# Designing a Minibinder against a Response Regulator from *Polyangium aurulentum*

The target is a response regulator from *Polyangium aurulentum*, and the sequence shown may be a single domain of it.

Target sequence: MGRAIEAGTVLIIDDDPEFGARAVRVLERAGIATRYHRGPFGSLVAVREAGCEVVLLDVNMPRLDGSVLLRMIHGTFGAGKIRVLLCSDMAADRLTQLAARLGAQGAVPKEIIADDRCHELREAIGFD

Starting binder sequence: SLIEHFLRGLPWFLRMNPVFEVLFKNARDEDEYRAIAADHRVLRAGFKAFKADFERRMREQGKEVNVNV

In silico complex, binder last:
């Protein structure tokens, strides 16, 4: 029996394709439909084409500050329509504070993805 | 209010113009330039939709508006 069509694809915007490939595998294993876009440029097109509800946004992309891209996404599509979650190696409490300061909808420490912590991942993304 | 909601959105669009000017100037090659240009078109389309929604809602309140940005 096929699953019901699941609302929302997660789009990962991250400069590192090795992390991107891992994140796709981990999220797909957690039952979350996922797409990856490398780097910041073309990412607004990627959001539109994915039809996603959630974006995991790398804070540390060298060619465009993630905070600027967050604002572009929210202004273009609406913060009520696209939830942007900051994704970073920084300490979880610092990342959460940064997300609040920048108006992101939340934060996903990269270690949750790297350690394949499925329950925490689904909880952080809001698919559970 | 509706007017306050619109005025909160407008300044960020205006601030994005100089951001895109820098991105175009520093594009490394044609493929990168095209990706930046495509994002710019998506952003402008988003603003156009936001503006049209605001203008529609103002007309529903019996007010006529024409926003040139």
């Amino acid at each position: 029996m096929g699953r019901a069509i699941e609302a929302g694809t997660v789009l990962i915007i991250d400069d590192d394709p090795e992390f991107g490939a891992r994140a796709v595998r981990v999220l797909e294993r957690a039952g979350i439909a996922t797409r990856y876009h490398r780097g910041p440029f073309g990412s607004l097109v990627a959001v539109r084409e994915a039809g996603c509800e959630v974006v995991l946004l790398d804070v540390n992309m060298p060619r465009l500050d993630g905070s600027v891209l967050l604002r572009m996404i929210h202004g273009t599509f609406g913060a009520g329509k696209i939830r942007v979650l900051l994704c970073s190696d920084m300490a979880a409490d610092r990342l959460t504070q940064l997300a609040a300061r920048l108006g992101a909808q939340g934060a996903v420490p990269k270690e949750i993805i790297a350690d394949d912590r499925c329950h925490e991942l689904r909880e952080a993304i809001g698919f559970d | 209010s509706l007017i306050e909601h619109f005025l909160r959105g407008l300044p960020w669009f205006l601030r994005m113009n100089p951001v895109f000017e820098v991105l175009f100037k520093n594009a490394r090659d044609e493929d990168e330039y095209r990706a930046i240009a495509a994002d710019h078109r998506v952003l402008r389309a988003g603003f156009k939709a936001f503006k049209a929604d605001f203008e529609r809602r103002m007309r529903e309140q019996g007010k006529e508006v024409n926003v040139n940005v």

Every structure and binding outcome below is a computer prediction, inferred from modelled interfaces; none has been measured in the laboratory.

## 1. Arg28 to Gln, Ala38 to Ile, Gly46 to Ser

With Arg28 to Gln, Ala38 to Ile and Gly46 to Ser introduced, the predicted affinity of the binder for the target falls below that of the starting design. Arg28 sits in the binder's loop, packed against target Arg63 despite their like charges. Gln28 keeps the packing and adds a hydrogen bond to Arg63. In helix 2, Ile38 packs on target Val45, which Ala38 only grazes, and Ser46 packs on target Thr76 and hydrogen-bonds to its backbone, where Gly46 makes only slight contact. Each site gains contact, so the contacts don't explain the loss. None of the three substitutions is carried forward.

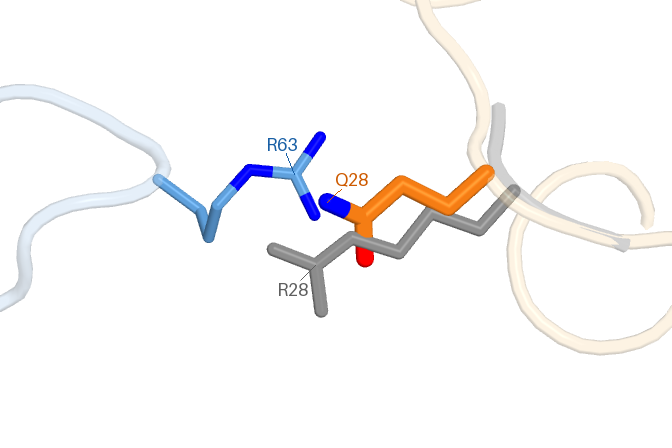
Arg28 to Gln in the binder, with target residue Arg63; the old side chain is gray, the new one orange and the target blue. These views use one predicted model apiece and draw its polar contacts as dashes; some don't hold up in repeat predictions, and the text doesn't count them.

## 2. Glu32 to Arg

In the Glu32 to Arg mutant, the binder's predicted hold on the target is far weaker than in the best design so far, still the starting one. Glu32, in helix 2, packs on target Phe41 and forms a salt bridge with target Arg63. The model finds no reliable placement for the mutant, so its new contacts can't be read. A likely reason is charge: arginine would set a positive group near the positive Arg63, where glutamate offers a negative one. Glu32 stays.

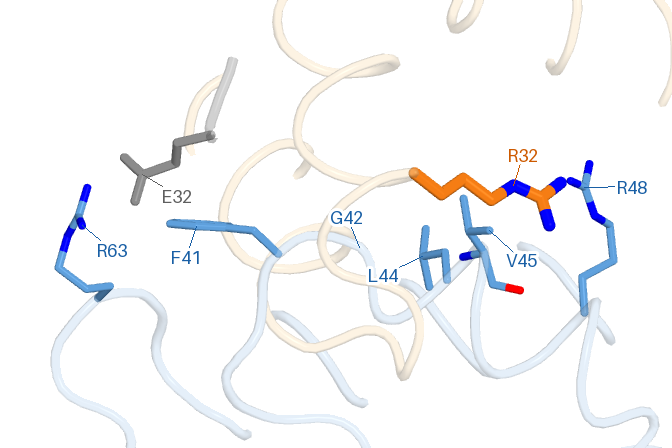
Glu32 to Arg, laid onto the earlier design's pose, with target residues including Phe41 and Arg63.

## 3. Gly46 to Leu

Set beside the best design so far, the Gly46 to Leu mutant is predicted to be far worse. Gly46 lies in helix 2 and makes only slight contact with target Thr76. Once again the model offers no dependable pose, so there are no new contacts to compare. Size is a plausible cause: glycine has no side chain beyond a hydrogen, and leucine's bulk may not fit so close to the target. Gly46 is kept.

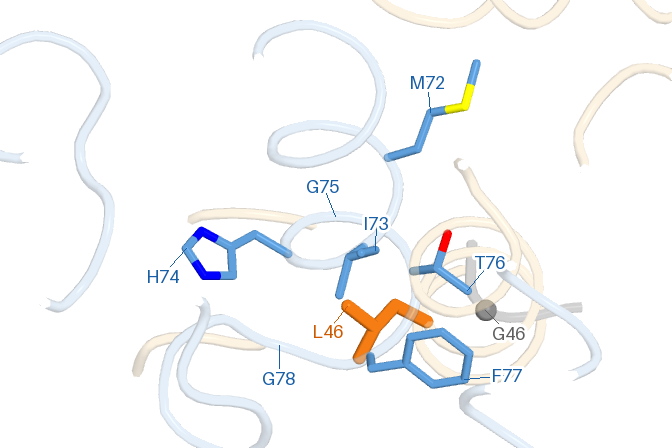
Gly46 to Leu, laid onto the earlier design's pose, with target residues around Thr76 and Phe77.

## 4. Phe13 to Tyr, Leu14 to Phe, Ala52 to Asp

According to the prediction, the mutant with Phe13 to Tyr, Leu14 to Phe and Ala52 to Asp binds the target about as well as the best design so far. Phe13, in helix 1, brushes target Gly75, and Tyr13 loses even that. Leu14 in helix 1 and Ala52 in helix 2 have no lasting contact with the target, and neither do their replacements. With so little contact at stake, a small effect is unsurprising. The substitutions are not carried forward.

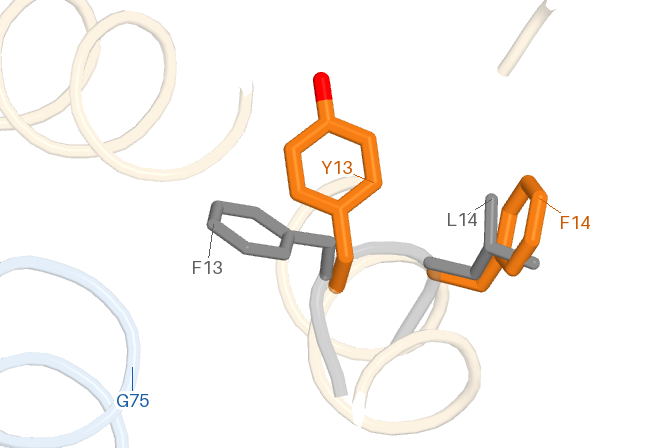
Phe13 to Tyr and Leu14 to Phe, with target residue Gly75.

## 5. Pro18 to Lys

Introducing Pro18 to Lys into the binder raises its predicted affinity for the target above that of the best design so far. Pro18 sits in helix 1 without touching the target, and Lys18 doesn't touch it either. The changes appear at its neighbors: the side chain of Trp12 now hydrogen-bonds to the backbone of target Arg71, and Val19 packs on target Met72. Proline fits poorly inside a helix, so replacing it may let helix 1 settle better against the target. Lys18 is carried forward.

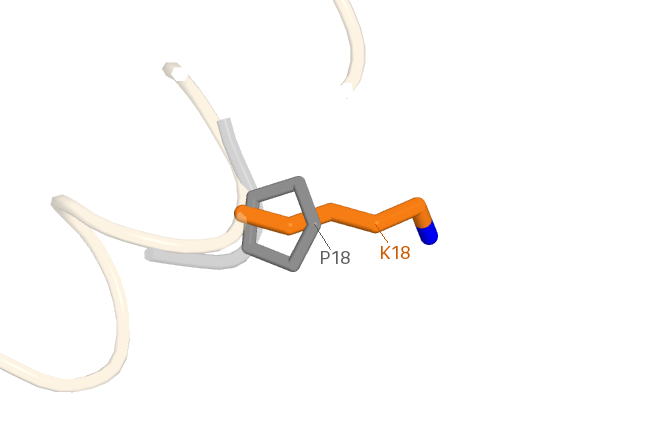
Pro18 to Lys, with no target residue close enough to be drawn.

## 6. Asn26 to His, Asp39 to Gln, Gly46 to Glu

Against the target, the mutant with Asn26 to His, Asp39 to Gln and Gly46 to Glu is predicted to perform far worse than the best design so far. Asn26, in helix 1, only skims target Arg63, and Gly46 only skims Thr76. Asp39, in helix 2, does much more: it packs on target Gly42 and Leu44, and its side chain hydrogen-bonds to the backbone of Gly42, Ser43, Leu44 and Val45. The mutant has no trustworthy pose. Gln39 is both longer than aspartate and uncharged, which may upset that network, but the three substitutions can't be separated. All are dropped.

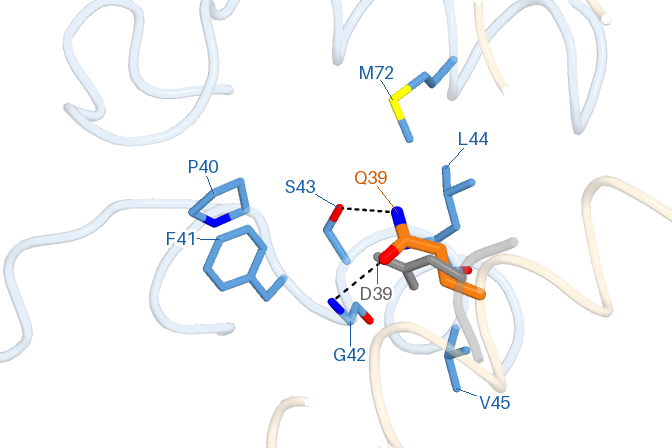
Asp39 to Gln, with target residues including Gly42, Ser43, Leu44 and Val45.

## 7. Ala35 to His, Val42 to Gln, Gly46 to Trp

With Ala35 to His, Val42 to Gln and Gly46 to Trp introduced, the predicted affinity drops far below that of the best design so far. All three positions are in helix 2. Ala35 packs on target Phe41; His35 does too, and adds Gly42. Val42 packs on target Leu44, Val45 and Phe77, whereas Gln42 trades Val45 for Arg48. Trp46 packs on Thr76 and hydrogen-bonds to its backbone. Elsewhere, Trp12 loses its hydrogen bond to Arg71, and Leu43 no longer packs on Leu44. Placing polar glutamine among greasy residues may contribute, though no single substitution can be blamed. The best design so far is unchanged.

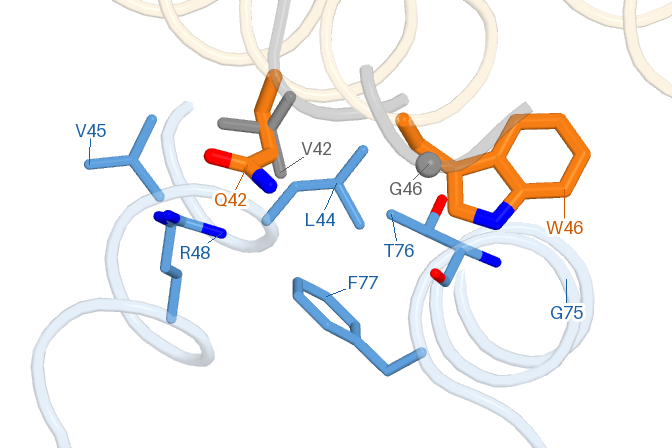
Val42 to Gln and Gly46 to Trp, with target residues including Leu44, Val45, Thr76 and Phe77.

## 8. Ile3 to Val, Arg15 to Glu, Arg44 to Lys

In the mutant with Ile3 to Val, Arg15 to Glu and Arg44 to Lys, the binder's predicted hold on the target is stronger than in the best design so far. Ile3 and Arg15 are in helix 1 and Arg44 is in helix 2; none has a steady contact with the target. Val3 and Lys44 make none either, but Glu15 forms a salt bridge with target Arg71, and nearby Val19 now also packs on target Val68. The new pairing of opposite charges is the likeliest source of the gain, though the three came together. All three are carried forward.

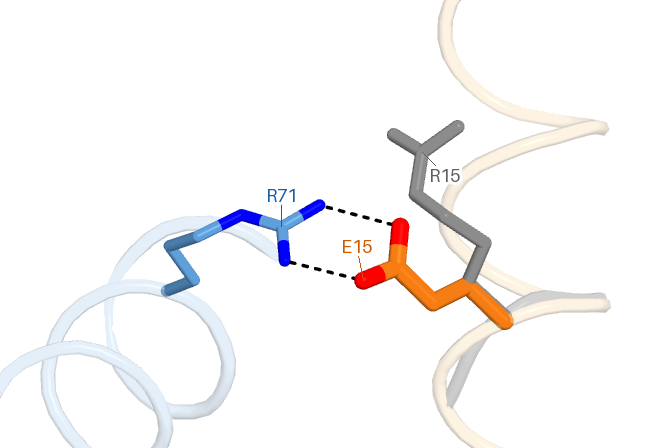
Arg15 to Glu, with target residue Arg71.

## 9. Asp29 to Ser

Compared with the best design so far, the Asp29 to Ser mutant is predicted to be about equivalent. Asp29 lies in the loop, out of contact with the target, and Ser29 is equally remote. Losing a negative charge here seems to matter little, probably because nothing on the target is near enough to feel it strongly. Asp29 stays.

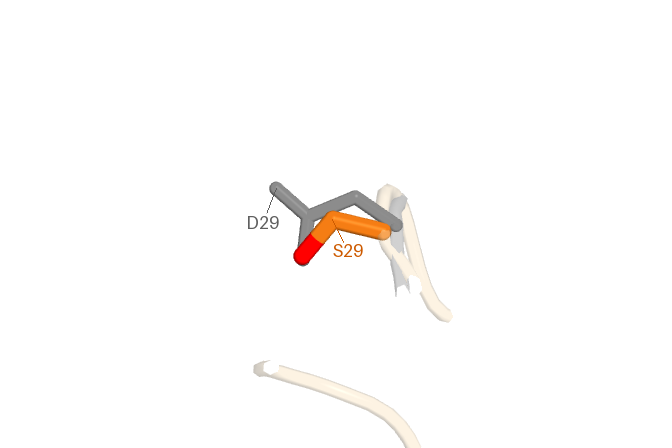
Asp29 to Ser, with no target residue close enough to be drawn.

## 10. Met16 to Ser, Arg28 to Asp, Ile36 to Phe

According to the prediction, the mutant with Met16 to Ser, Arg28 to Asp and Ile36 to Phe binds the target far worse than the best design so far. Met16, in helix 1, packs on target Met72, which Ser16 barely reaches. Asp28 gains a salt bridge with target Arg63, and Phe36, in helix 2, still packs on Phe41 as Ile36 does. Away from these sites, Glu15 loses its salt bridge with Arg71 and Leu23 its packing on Phe41. Small, polar serine is a poor substitute for methionine against a greasy partner, which may be part of the cause. None of the three is kept.

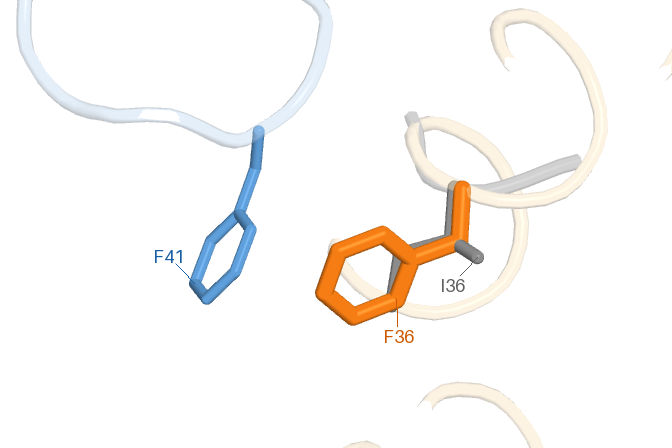
Ile36 to Phe, with target residue Phe41.

## 11. Pro11 to Ile, Glu30 to Lys, Glu64 to Asp

Introducing Pro11 to Ile, Glu30 to Lys and Glu64 to Asp raises the binder's predicted affinity for the target above that of the best design so far. Pro11 is in helix 1, Glu30 in helix 2 and Glu64 in a loop. None touches the target before or after the change, and no other contact shifts, so the contacts leave the gain unexplained. Removing a second proline from helix 1 may help the helix hold its shape, but that is only a guess. All three substitutions are carried forward.

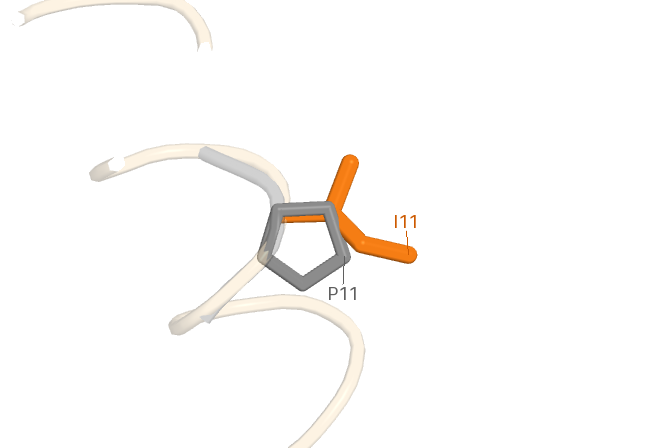
Pro11 to Ile, with no target residue close enough to be drawn.

## 12. Val19 to Arg, Glu32 to His, Leu43 to Val

Against the target, the mutant with Val19 to Arg, Glu32 to His and Leu43 to Val is predicted to perform worse than the best design so far. Val19 packs on target Val68 and Met72; Arg19 keeps Val68, loses Met72 and brings a like charge close to Arg71. His32 still packs on Phe41 but gives up the salt bridge with Arg63. Leu43, in helix 2, packs on Leu44 and Met72, while the shorter Val43 only grazes Leu44 and Thr76. Lost packing and less favorable charges both fit the result, in shares that can't be told apart. The best design so far stands.

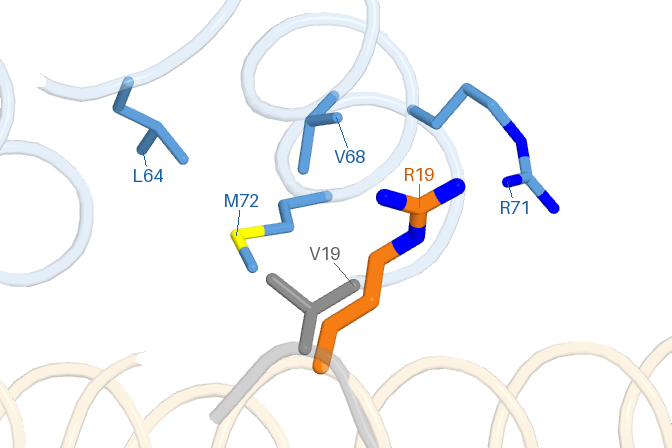
Val19 to Arg, with target residues Leu64, Val68, Arg71 and Met72.

## 13. Glu15 to Val, Arg28 to Val, Gly46 to Leu

With Glu15 to Val, Arg28 to Val and Gly46 to Leu introduced, the predicted affinity falls below that of the best design so far. Val15 can't form the salt bridge with target Arg71, and Val28 only skims Arg63. Leu46 packs on Thr76 and Phe77. Around them, Trp12 gains packing on Thr76 but loses its hydrogen bond to Arg71, Val19 loses Val68 and Met72, Val42 adds Arg48, and the backbone of Asn26 hydrogen-bonds to Arg63. The lost charge pairing is one probable contributor among several. None of the substitutions is kept.

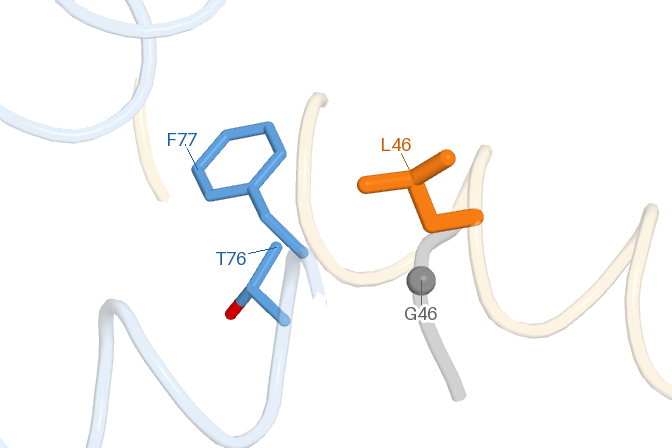
Gly46 to Leu, with target residues Thr76 and Phe77.

## 14. Lys44 to Arg, Phe50 to Ser, Glu55 to Lys

In the mutant with Lys44 to Arg, Phe50 to Ser and Glu55 to Lys, the binder's predicted hold on the target is essentially unchanged from the best design so far. All three residues lie in helix 2 away from the target, and their replacements make no contact either. Distance from the interface probably explains why even changes of charge and polarity count for little. The best design so far is retained.

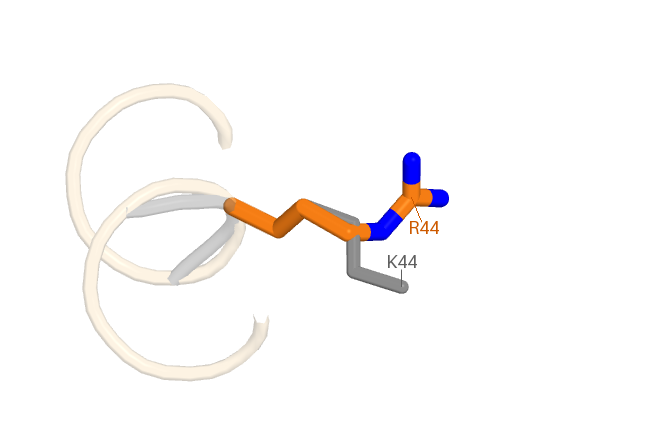
Lys44 to Arg, with no target residue close enough to be drawn.

## 15. Arg28 to His, Asp39 to Glu, Val42 to Ile

Measured against the best design so far, the mutant with Arg28 to His, Asp39 to Glu and Val42 to Ile is predicted to be worse. His28 still packs on target Arg63. Glu39 adds packing on Phe41 but drops the hydrogen bond to the backbone of Val45, keeping those to Gly42, Ser43 and Leu44. Ile42 retains all of Val42's partners and adds Arg48, while Leu43 loses Met72. Glutamate has aspartate's charge but is longer, which may suit this site less well; the other two substitutions could also contribute. None is carried forward.

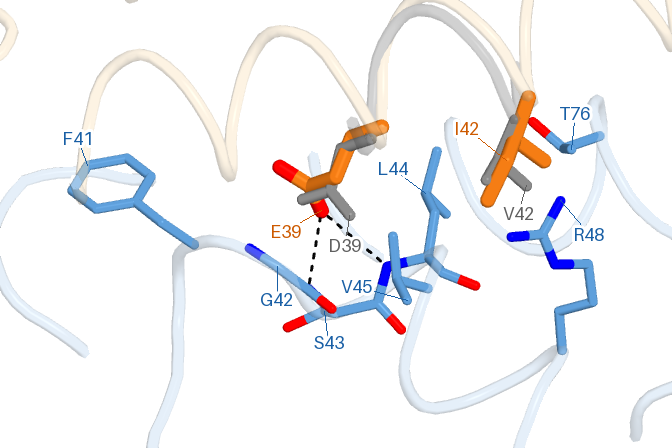
Asp39 to Glu and Val42 to Ile, with target residues including Gly42, Ser43, Leu44 and Val45.

## 16. Phe20 to Ser, Ile36 to Glu, Asp39 to Gln

According to the prediction, the mutant with Phe20 to Ser, Ile36 to Glu and Asp39 to Gln binds the target far worse than the best design so far. Phe20, in helix 1, packs on target Met72; Ser20 touches nothing. Ile36 packs on Phe41, which Glu36 barely meets. Gln39 still packs on Gly42 and Leu44, but its hydrogen bonds now go to the backbone of Pro40, Ser43 and Leu44. Val19 gains Leu64, the backbone of Asn26 hydrogen-bonds to Arg63, and Leu43 loses Met72. Swapping two greasy side chains for polar ones probably costs packing, although Gln39 may share the blame. All three are dropped.

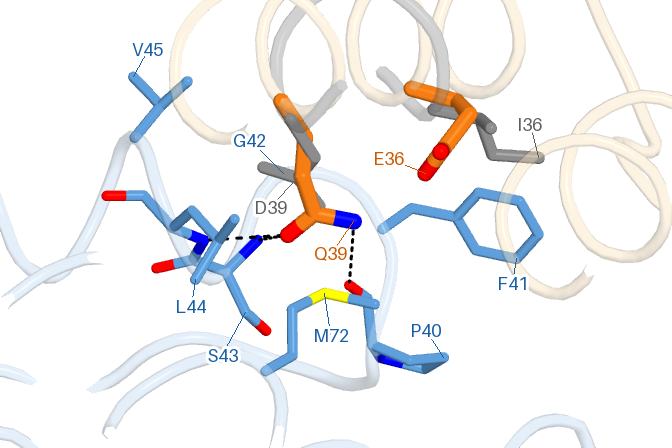
Asp39 to Gln and Ile36 to Glu, with target residues including Phe41, Ser43, Leu44 and Met72.

## 17. Phe13 to Tyr, Leu14 to Pro, Asp29 to Ser

Introducing Phe13 to Tyr, Leu14 to Pro and Asp29 to Ser leaves the binder's predicted affinity for the target about level with that of the best design so far. None of these residues, old or new, has a steady contact with the target. Proline in helix 1 might be expected to do harm, yet none shows here, and the contacts don't say why. The substitutions are not adopted.

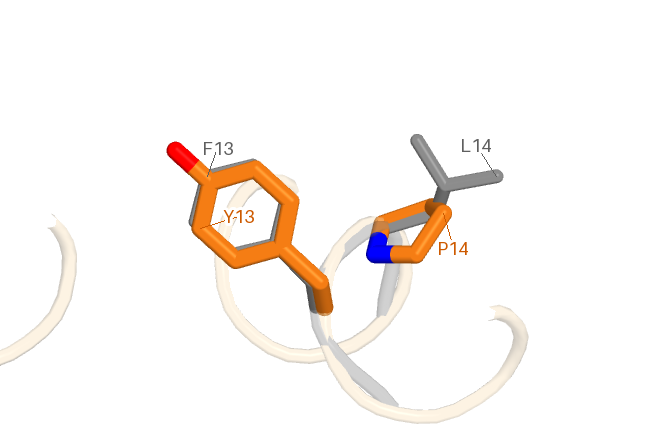
Phe13 to Tyr and Leu14 to Pro, with no target residue close enough to be drawn.

## 18. Arg28 to Met

Against the target, the Arg28 to Met mutant is predicted to perform on par with the best design so far. Met28 packs on target Arg63 just as Arg28 does, without bringing a like charge near it. Since relieving that clash brings no visible gain, the packing may matter more than the charge. Arg28 stays.

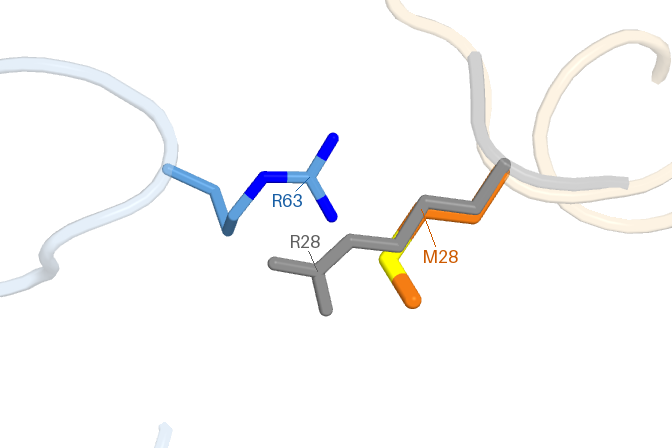
Arg28 to Met, with target residue Arg63.

## The final design

The overall best is the design reached with the Pro11 to Ile, Glu30 to Lys and Glu64 to Asp mutant. It also carries Pro18 to Lys, Ile3 to Val, Arg15 to Glu and Arg44 to Lys, and it is predicted to bind far better than the starting design.

Final binder sequence: SLVEHFLRGLIWFLEMNKVFEVLFKNARDKDEYRAIAADHRVLKAGFKAFKADFERRMREQGKDVNVNV

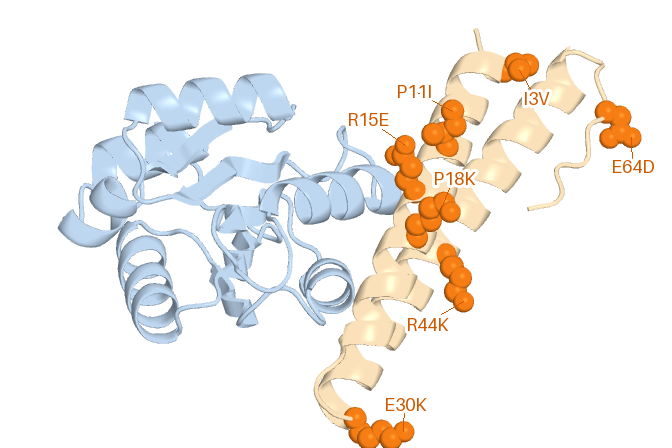
The whole final complex, with the target pale blue, the binder pale orange and the side chains that differ from the start as orange spheres.

## What this target wants from a binder

The predictions favor a greasy face on both helices. In helix 1, Trp12, Met16, Val19 and Phe20 gather on target Met72, and Leu23 packs on Phe41. In helix 2, Ala35 and Ile36 cover Phe41, while Val42 and Leu43 cover Leu44 and its neighbors. Polar replacements at 16, 19, 20, 36 and 42 all appear in weaker mutants, but always alongside other substitutions.

Acidic side chains suit the target's arginines. Glu32 pairs with Arg63, and reversing its charge is heavily penalized on its own. Glu15 pairs with Arg71, and the mutant that brings it in is predicted to improve. Asp39 serves another purpose, bonding to the backbone from Gly42 to Val45; both Gln and Glu there accompany losses, never in isolation.

Position 46 is best left as glycine: leucine alone is strongly unfavorable in the starting design, and Ser, Glu and Trp appear only in weaker mutants. Position 28 is more forgiving, since Met alone matches Arg, and new contacts with Arg63 there have not brought a gain.

Contacts are not the whole story. Replacing Pro18 in helix 1 helps without touching the target, while several other positions away from the interface, such as 29, can change with little predicted effect. The predictions favor keeping the greasy core, the acids and Gly46, and looking to the helices' own stability for further gains.